Side-chain changes in a minibinder against YlqD

A phenylalanine on a helix of YlqD, a protein from Bacillaceae, is the landmark of this binding site: side chains from both helices of a 64-residue minibinder gather around its ring. All structures and outcomes described here are computed, and none is measured.

The target sequence, which may represent one domain of the protein, is: MKLLRKVQIKQVLTETKKRSMLNQFEEELRQCNREIEQMKFLLHKAIRETMNKNEQEEIRTRYMREIKKREELVKTITFKIEQLDKLILGVEIPDGTKEGIIEIKVGDPWPNWEQAPEVIVKDGIIQEIREGRNGDG

The starting binder sequence is: HISKDEQLVITAIMIKYFRKAIKKLKKKWEKTVAKYGKDSPAGKKALAELQKVIKEALVYMFQN

The two are predicted to dock like this:
């Protein structure tokens, strides 16, 4: 009989992987800043096209709320970049999970569902598979 | 059940917490290296503590 089991993926932080992650975060940061600039331009344009003061205040409130959300995201991305720069190479970083298939039969120990197997990936190559413990404490 | 707005506030608090903890551990590591050397057991232990908290901060940010 076959069951599904969660498998933890971990990436080894190589120089190549670290640079790739930094590049991705820096692109996210640039995109977020472009969105802020676009919203400021659209806000200015929308205010100019509206004569009613009450409507102008509603427009300003809506745009400023969205701008502030993105300014908070900028802070989050900046923090990720700062911490990633400080990590030494070789550490294992969690990179989500996948579903694996396990086969069970009469006599097998019951799986420890709380301790998932781990697949360690280094630059696209599986380096290690750490099996989760089955049925032992 | 946490709203997106509540998560933003919690994330900002956690960033502030992690920055303080990392700054403190970085200063401890720097002092330990200056006194005992980078490759000493004390220096390696202080670096490991600093690296652990930096990794925890990144993992938190990836999950939130």
């Amino acid at each position: 009989m076959k069951l599904l089991r969660k498998v933890q993926i971990k990436q080894v932080l190589t120089e190549t992987k670290k640079r790739s992650m930094l590049n991705q975060f820096e692109e996210e940061l640039r995109q977020c800043n472009r969105e802020i600039e676009q919203m400021k331009f659209l806000l200015h344009k929308a205010i100019r096209e509206t004569m009613n003061k009450n409507e102008q205040e509603e427009i300003r409130t809506r745009y400023m709320r969205e701008i502030k959300k993105r300014e908070e995201l900028v802070k989050t991305i900046t923090f990720k970049i700062e911490q990633l720069d400080k990590l030494i190479l070789g550490v294992e970083i969690p990179d989500g999970t996948k579903e694996g298939i396990i086969e069970i039969k009469v006599g097998d120990p019951w799986p420890n569902w709380e301790q998932a197997p781990e697949v360690i990936v280094k630059d696209g190559i599986i380096q290690e598979i750490r099996e989760g413990r089955n049925g032992d404490g | 059940h946490i709203s997106k707005d509540e998560q933003l506030v919690i994330t900002a608090i956690m960033i502030k917490y992690f920055r303080k903890a990392i700054k403190k551990l970085k200063k401890k590591w720097e002092k330990t290296v200056a006194k005992y050397g980078k490759d000493s057991p004390a220096g390696k232990k202080a670096l490991a503590e600093l690296q652990k908290v930096i990794k925890e901060a990144l993992v938190y940010m990836f999950q939130n």

The ring belongs to target Phe79. It meets Ile15, Phe18 and Arg19 from the binder's first helix and Ala57 and Met61 from the second. The second helix also reaches the target's loop at Leu87 and Ile88, its strand from Glu92 to Pro94, and its helical residues Met21 and Phe25. Each step is made on the baseline, meaning the best design so far, and is compared with it.

1. Binder Ile15, which lies against target Phe79, changes to Tyr. When this tyrosine enters the first helix, predicted affinity falls steeply. The variant has no reliably modelled position on the target, so its contacts are unknown. A rigid aromatic ring may fit poorly beside Phe79 where the smaller isoleucine is accommodated. The baseline keeps Ile15.

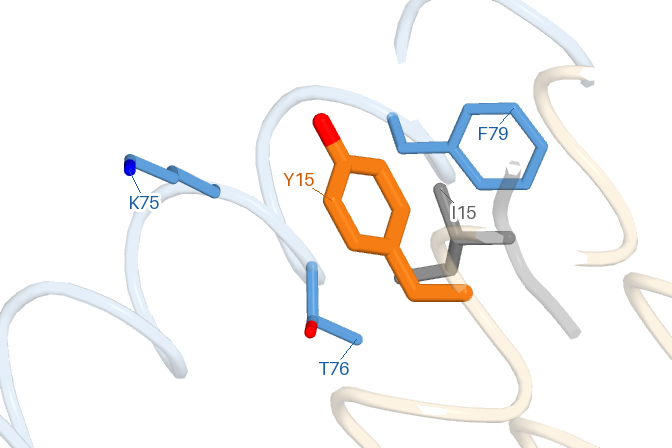
Binder Ile15 to Tyr with target Lys75, Thr76 and Phe79; in the close-ups the old side chain is gray, the new one orange and the target's residues blue. Here and below, any dashes link polar atoms that lie close in one sampled model; some don't hold up in repeat predictions, and the text doesn't count them.

2. In the binder's second helix, Ile54 changes to Gln and Lys55 to His. Ile54 rests on target Gln83, Lys86 and Leu87, while Lys55 hydrogen-bonds to the backbone of target Glu92. Owing to these changes, the complex is predicted to weaken greatly, and its geometry becomes uncertain. Glutamine puts a polar amide at a packing position and histidine lacks the reach of lysine, so either could be responsible. Neither is kept.

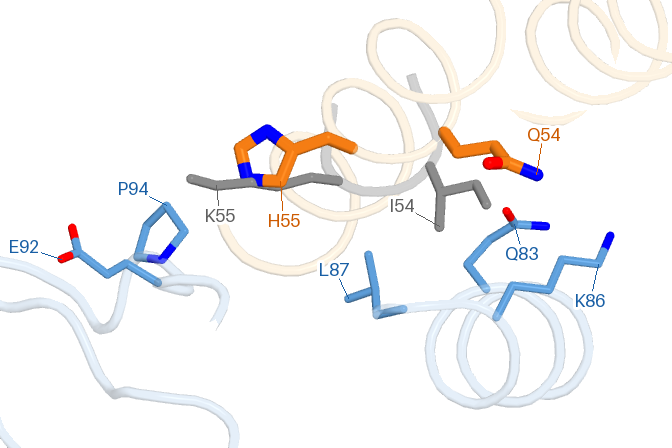
Binder Ile54 to Gln and Lys55 to His, with target Gln83, Lys86, Leu87, Glu92 and Pro94.

3. This step pairs binder Ile15 to Asn with Leu58 to Arg. Ile15 touches target Phe79, and Leu58, on the second helix, sits among target Lys80, Gln83, Leu84 and Leu87. The variant's affinity is estimated to be far lower than that of the baseline, which stands. No dependable arrangement of the chains emerges. Both changes replace hydrocarbon with polar groups, and a positive charge near the target's leucines and Lys80 is plausibly costly, but the effects cannot be separated.

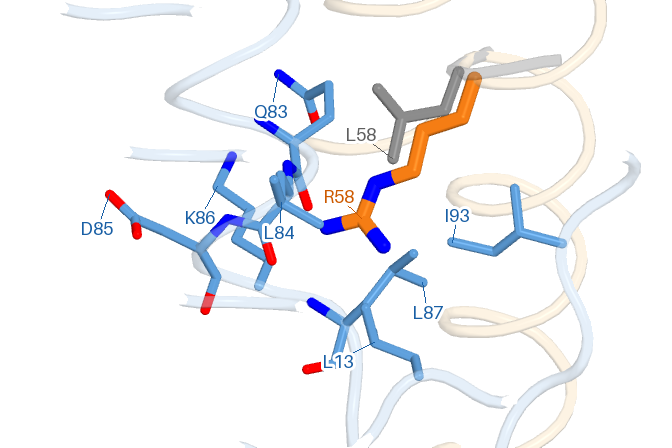
Binder Leu58 to Arg, overlaid on the baseline pose, with target residues including Gln83, Leu84, Leu87 and Ile93.

4. Binder Gln51 changes to Ala. From the second helix, the glutamine hydrogen-bonds to the backbone of target Lys86 and Ile88 and leans on Leu87 and Ile88. According to the prediction, alanine makes the binder much worse at holding the target, and the binder can no longer be placed with confidence. A methyl group cannot make those hydrogen bonds and offers less packing surface, which suggests that the glutamine anchors the helix to the loop. Gln51 stays.

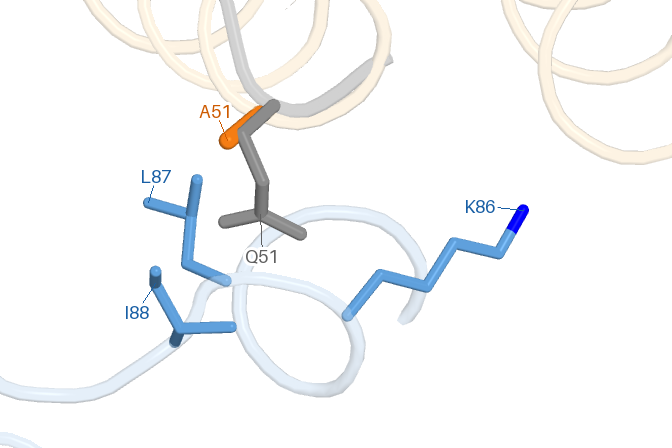
Binder Gln51 to Ala, overlaid on the baseline pose, with target Lys86, Leu87 and Ile88.

5. The same binder residue, Gln51, with its bonds to the backbone of target Lys86 and Ile88, changes to Trp. The change is worth a look because it severely impairs predicted binding, again leaving no trustworthy model of the complex. With both a small and a large replacement faring badly, the likely requirement is an amide at the right distance from the target backbone. The baseline is unchanged.

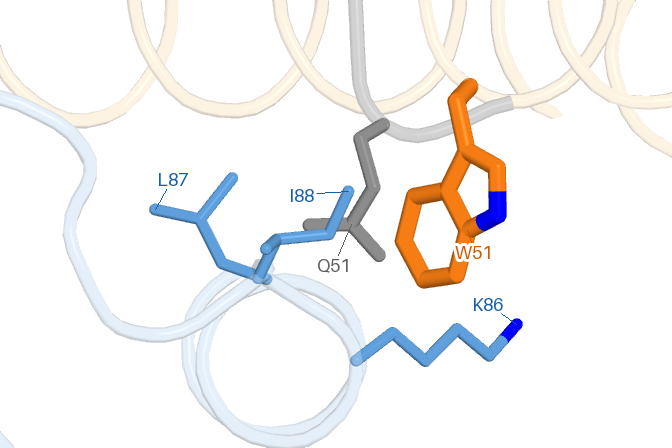
Binder Gln51 to Trp beside target Lys86, Leu87 and Ile88.

6. Binder Ile54 changes to Lys and Leu58 to Phe. One helical turn apart, the original residues share target Gln83 and Leu87, with Ile54 also touching Lys86 and Leu58 touching Lys80 and Leu84. When this pair goes into the binder, computed affinity drops sharply, and the new contacts cannot be assigned. The lysine may be repelled by target Lys86, and the ring may not fit the space that leucine fills. Both changes are set aside.

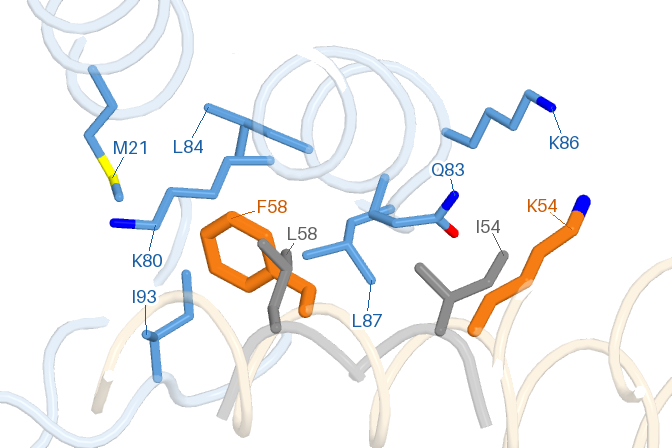
Binder Ile54 to Lys and Leu58 to Phe, with target residues including Lys80, Gln83, Leu84, Lys86 and Leu87.

7. Binder Ile54 to Glu is combined with Lys55 to Tyr. The isoleucine contacts target Gln83, Lys86 and Leu87, and the lysine bonds to the backbone of target Glu92. Owing to the pair, the modelled complex weakens greatly and has no well-defined structure, so the baseline remains. Neutral polar, positive and negative replacements for Ile54 have now all fared poorly. This is consistent with a need for nonpolar packing there, although each comes with a second change.

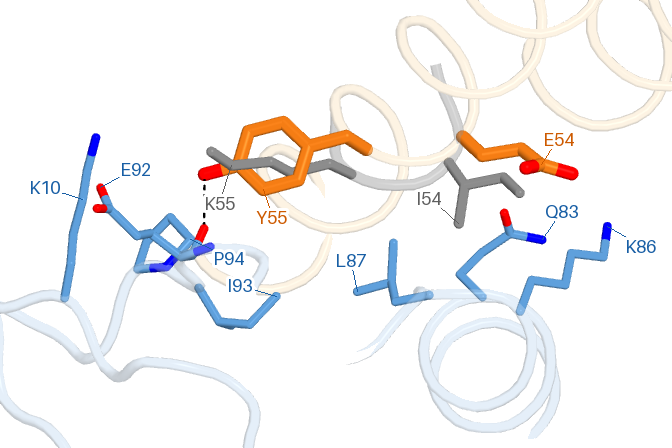
Binder Ile54 to Glu and Lys55 to Tyr, with target residues including Gln83, Lys86, Leu87, Glu92 and Pro94.

8. Binder Ile15, whose partner is target Phe79, changes to Arg. The variant's affinity is estimated to be higher than that of the baseline. Arg15 still lies against Phe79, and it adds packing on target Lys75, a hydrogen bond to Thr76 and a salt bridge with Glu72. Elsewhere, binder Ile22 gains contact with target Gln83, and binder Phe62 loses target Ile93. The flexible stem of arginine probably does the work of isoleucine while its charged tip reaches polar partners, apparently outweighing the nearby like charge of Lys75. This variant becomes the baseline.

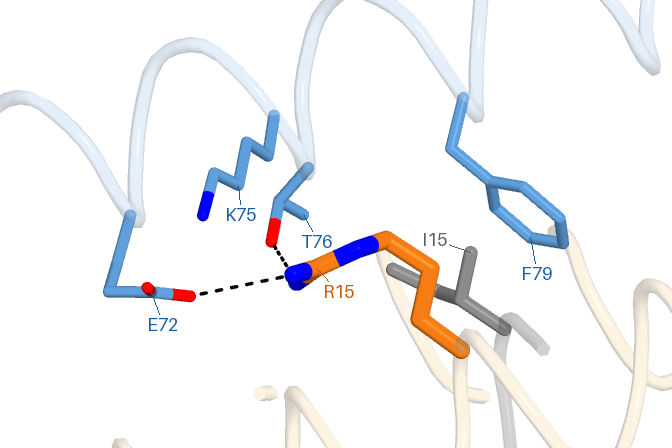
Binder Ile15 to Arg with target Glu72, Lys75, Thr76 and Phe79.

9. Binder Arg15 changes to Trp and Lys55 to Met. Arg15 engages target Glu72, Lys75, Thr76 and Phe79; in this baseline Lys55 touches target Leu87 as well as the Glu92 backbone. According to the prediction, the pair makes the binder far worse at holding the target, with no credible placement. Tryptophan cannot form the salt bridge, and step 1 also casts suspicion on a ring at position 15, but the effect of methionine alone is unknown. Neither change is carried forward.

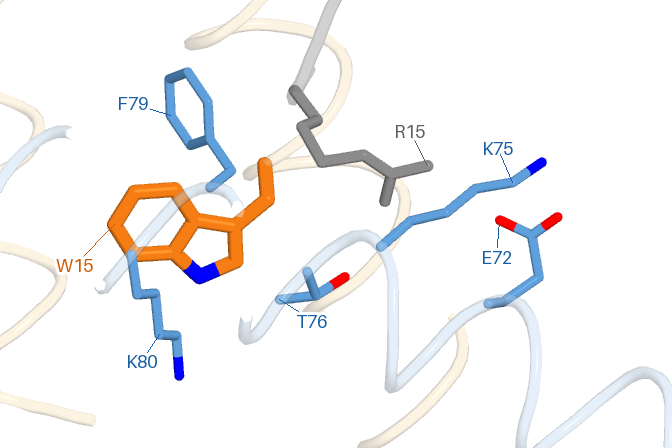
Binder Arg15 to Trp with target Glu72, Lys75, Thr76, Phe79 and Lys80.

10. Binder Leu8 changes to Glu and Leu58 to Gln. Leu8, early in the first helix, rests against target Lys69, and Leu58 against target Lys80, Gln83, Leu84 and Leu87. The pair merits attention because it strongly impairs computed binding. The interface is too uncertain to show whether glutamate pairs with Lys69. Loss of nonpolar packing at either position could explain the result, and both leucines are retained.

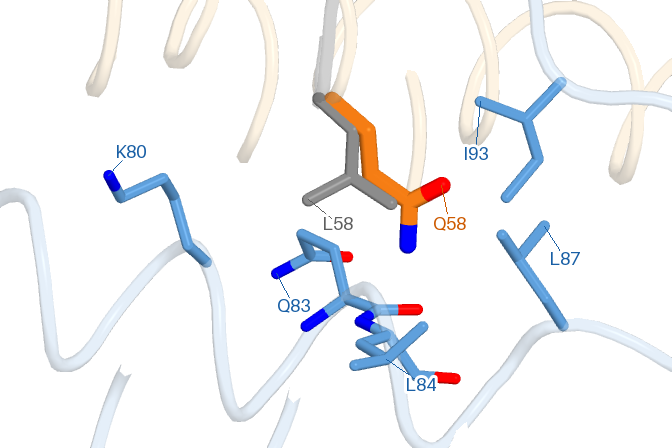
Binder Leu58 to Gln, overlaid on the baseline pose, with target Lys80, Gln83, Leu84, Leu87 and Ile93.

11. Binder Arg15 to Tyr accompanies Leu58 to Trp. The arginine spans the target helix from Glu72 to Phe79, and the leucine sits farther along, between Lys80 and Leu87. With both rings in the binder, expected affinity falls a long way, and no reliable contacts can be read. Tyr15 is already unfavorable by itself in step 1, so this result says little about Trp58 except that it brings no evident rescue. The baseline holds.

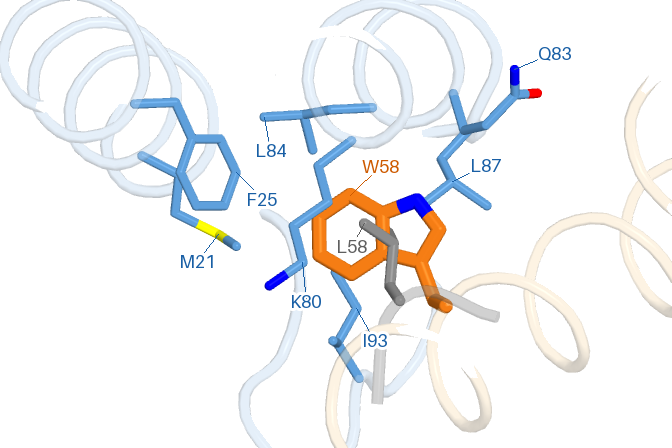
Binder Leu58 to Trp with target residues including Met21, Phe25, Lys80, Leu84 and Ile93.

12. Binder Arg19 changes to Leu and Gln51 to Val. Arg19 lies on target Phe79 and forms a salt bridge with Glu82, while Gln51 bonds to the target backbone at Lys86 and Ile88. As a result of these changes, the complex is predicted to weaken severely, and the binder's position is unresolved. Given steps 4 and 5, loss of the glutamine amide may be explanation enough, leaving the role of Arg19 open. The variant is dropped.

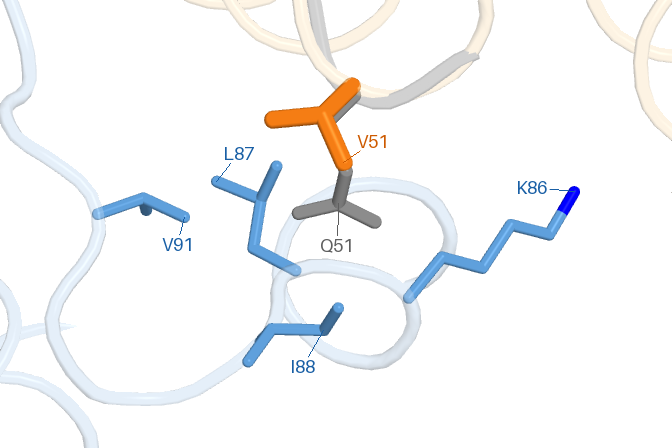
Binder Gln51 to Val, overlaid on the baseline pose, with target Lys86, Leu87, Ile88 and Val91.

13. Binder Leu58, in contact with target Lys80, Gln83, Leu84 and Leu87, changes to Tyr. This variant's affinity is estimated to be lower than the baseline's. Tyr58 keeps Lys80 and Leu84 but trades Gln83 and Leu87 for target Phe25 and Ile93. Binder Phe62 leaves target Met21 and Phe25 for Pro94 and Asp95, and binder Ile22 loses target Gln83. The larger ring seems to take space near Phe25 at the expense of Phe62, one turn along the helix. Leu58 stays.

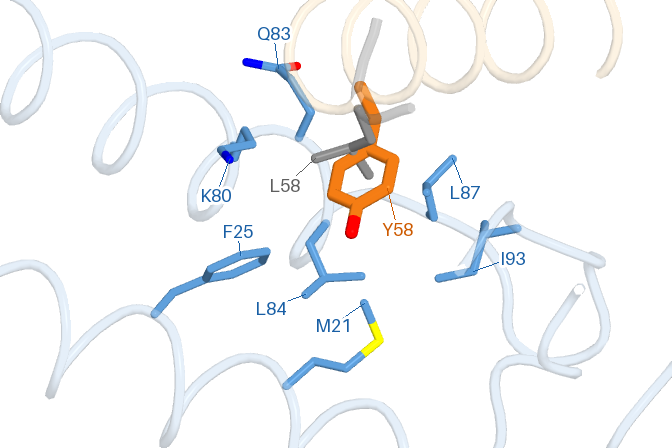
Binder Leu58 to Tyr with target Met21, Phe25, Lys80, Gln83, Leu84, Leu87 and Ile93.

14. Binder Lys55 changes to Leu and Phe62 to Ile. Lys55 touches target Leu87 and bonds to the Glu92 backbone; Phe62, near the end of the second helix, meets target Met21, Phe25 and Lys80. According to the prediction, the pair makes the binder better at holding the target. Leu55 gives up the hydrogen bond and nestles against target Leu87, Ile93 and Pro94, while Ile62 retains Phe25. Binder Leu58 gains target Phe25 and loses Gln83 and Leu87, binder Leu8 gains target Leu73, and binder Ile22 loses target Gln83. Covering the nonpolar patch between loop and strand may be worth more than the hydrogen bond, and a smaller residue 62 may let Leu58 approach Phe25. Neither change can be credited alone, and both enter the baseline.

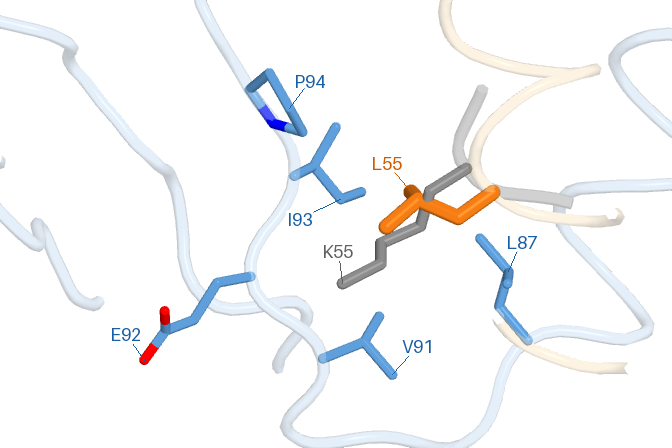
Binder Lys55 to Leu with target Leu87, Val91, Glu92, Ile93 and Pro94.

15. In the binder's first helix, Ala12 changes to Ser and Arg19 to Ala. Ala12 only grazes target Glu72, whereas Arg19 contacts target Phe79 and pairs with Glu82. The combination is worth a look because it leaves predicted binding about where it is. Ser12 remains at the fringe of Glu72, and Ala19 has no salt bridge and only brushes Phe79. Unless serine compensates, Arg19 appears to contribute little, perhaps because water competes for its charged tip. The baseline keeps Ala12 and Arg19.

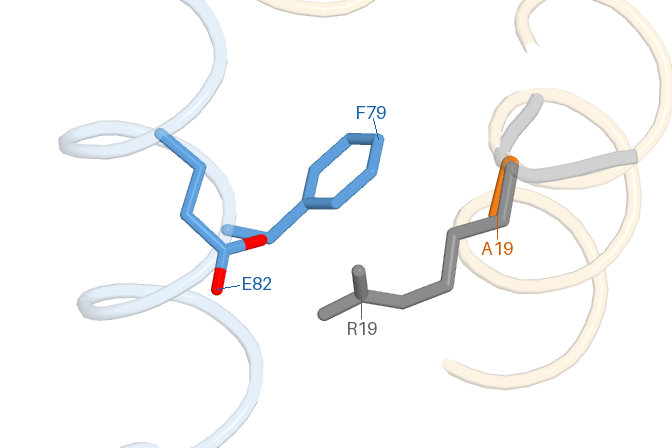
Binder Arg19 to Ala with target Phe79 and Glu82.

16. Binder Arg15 changes to Leu and Met61 to Glu. Arg15 contacts target Glu72, Lys75, Thr76 and Phe79, and Met61 lies across target Thr76, Phe79 and Lys80. When these changes are put into the binder, predicted affinity falls steeply. Leu15 touches Thr76 and Phe79 without the polar bonds of arginine, and Glu61 scarcely reaches Lys80. Binder Val59 and Ile62 lose target Pro94 and Phe25, respectively, and binder Leu8 exchanges target Leu73 for Glu72. The backbone of binder Leu58 and Tyr60 gains hydrogen bonds to target Lys80. These gains probably cannot offset the combined loss of arginine's bonds and methionine's packing. Neither change is kept.

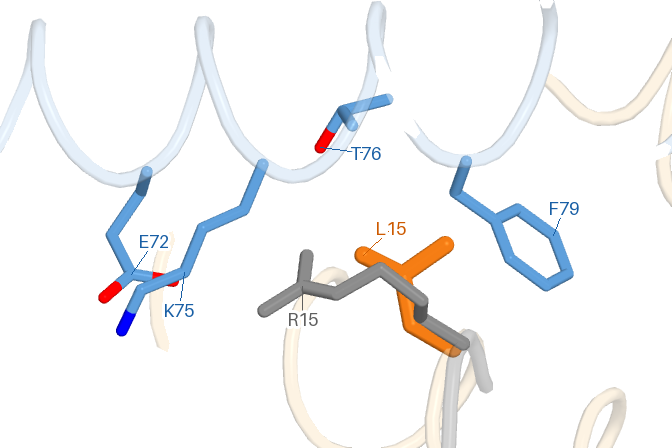
Binder Arg15 to Leu with target Glu72, Lys75, Thr76 and Phe79.

17. Binder Gln51 changes to Phe and Leu58 to Glu. Gln51 bonds to the backbone of target Lys86 and Ile88, and Leu58 now rests on target Phe25, Lys80 and Leu84. Owing to the pair, the complex is expected to weaken greatly, and its arrangement cannot be determined. Removing the amide and placing a charge in largely nonpolar surroundings are both plausible causes. The baseline is retained.

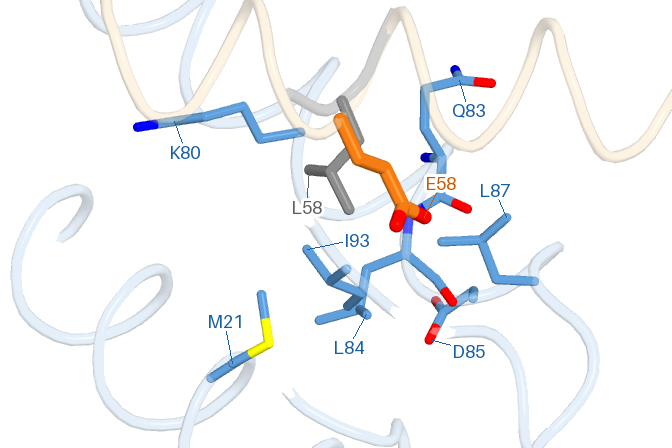
Binder Leu58 to Glu, overlaid on the baseline pose, with target residues including Met21, Lys80, Leu84, Leu87 and Ile93.

The best design overall is the variant from step 14, which differs from the start by Ile15 to Arg, Lys55 to Leu and Phe62 to Ile. Its predicted binding is far better than that of the starting binder, and its interface is modelled with confidence.

Its sequence is: HISKDEQLVITAIMRKYFRKAIKKLKKKWEKTVAKYGKDSPAGKKALAELQKVILEALVYMIQN

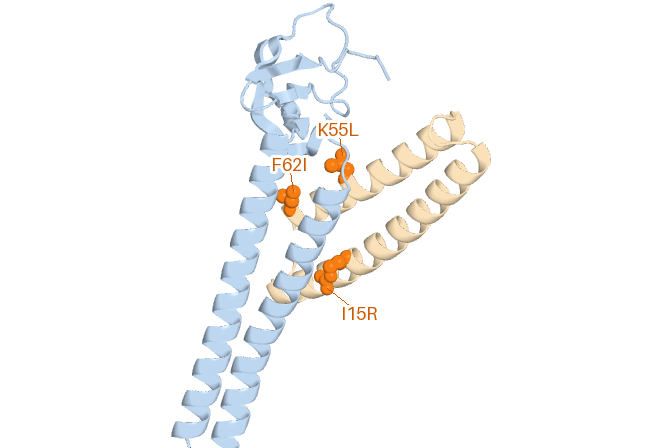
The whole final complex, with the target in pale blue, the binder in pale orange and the side chains that differ from the start as orange spheres.

Against this target, the predictions favor a nonpolar core flanked by polar anchors, and single changes give the clearest evidence for the anchors. Binder position 15 favors arginine, which can lie along target Phe79 and still reach Glu72 and Thr76. Position 51 favors glutamine, whose amide bonds to the target backbone at Lys86 and Ile88. Not every polar contact seems as valuable: the salt bridge from binder Arg19 to target Glu82 appears dispensable, and that from binder Asp5 to target Lys69 in the final model is untested.

In the core, the predictions favor medium-sized nonpolar side chains on the second helix. Binder Leu58, facing target Phe25, Lys80 and Leu84, is preferred to tyrosine in a direct comparison. Support for binder Ile54 by target Leu87, Leu55 on Leu87, Ile93 and Pro94, Met61 across Phe79, and Ile62 at Phe25 comes only from paired changes. Binder Phe18, Leu47, Ala57 and Val59 also pack at the modelled interface but are never varied. The predictions argue against aromatic rings at positions 15 and 58, against replacing Gln51 and, less certainly, against polar or charged side chains at positions 54, 58 and 61.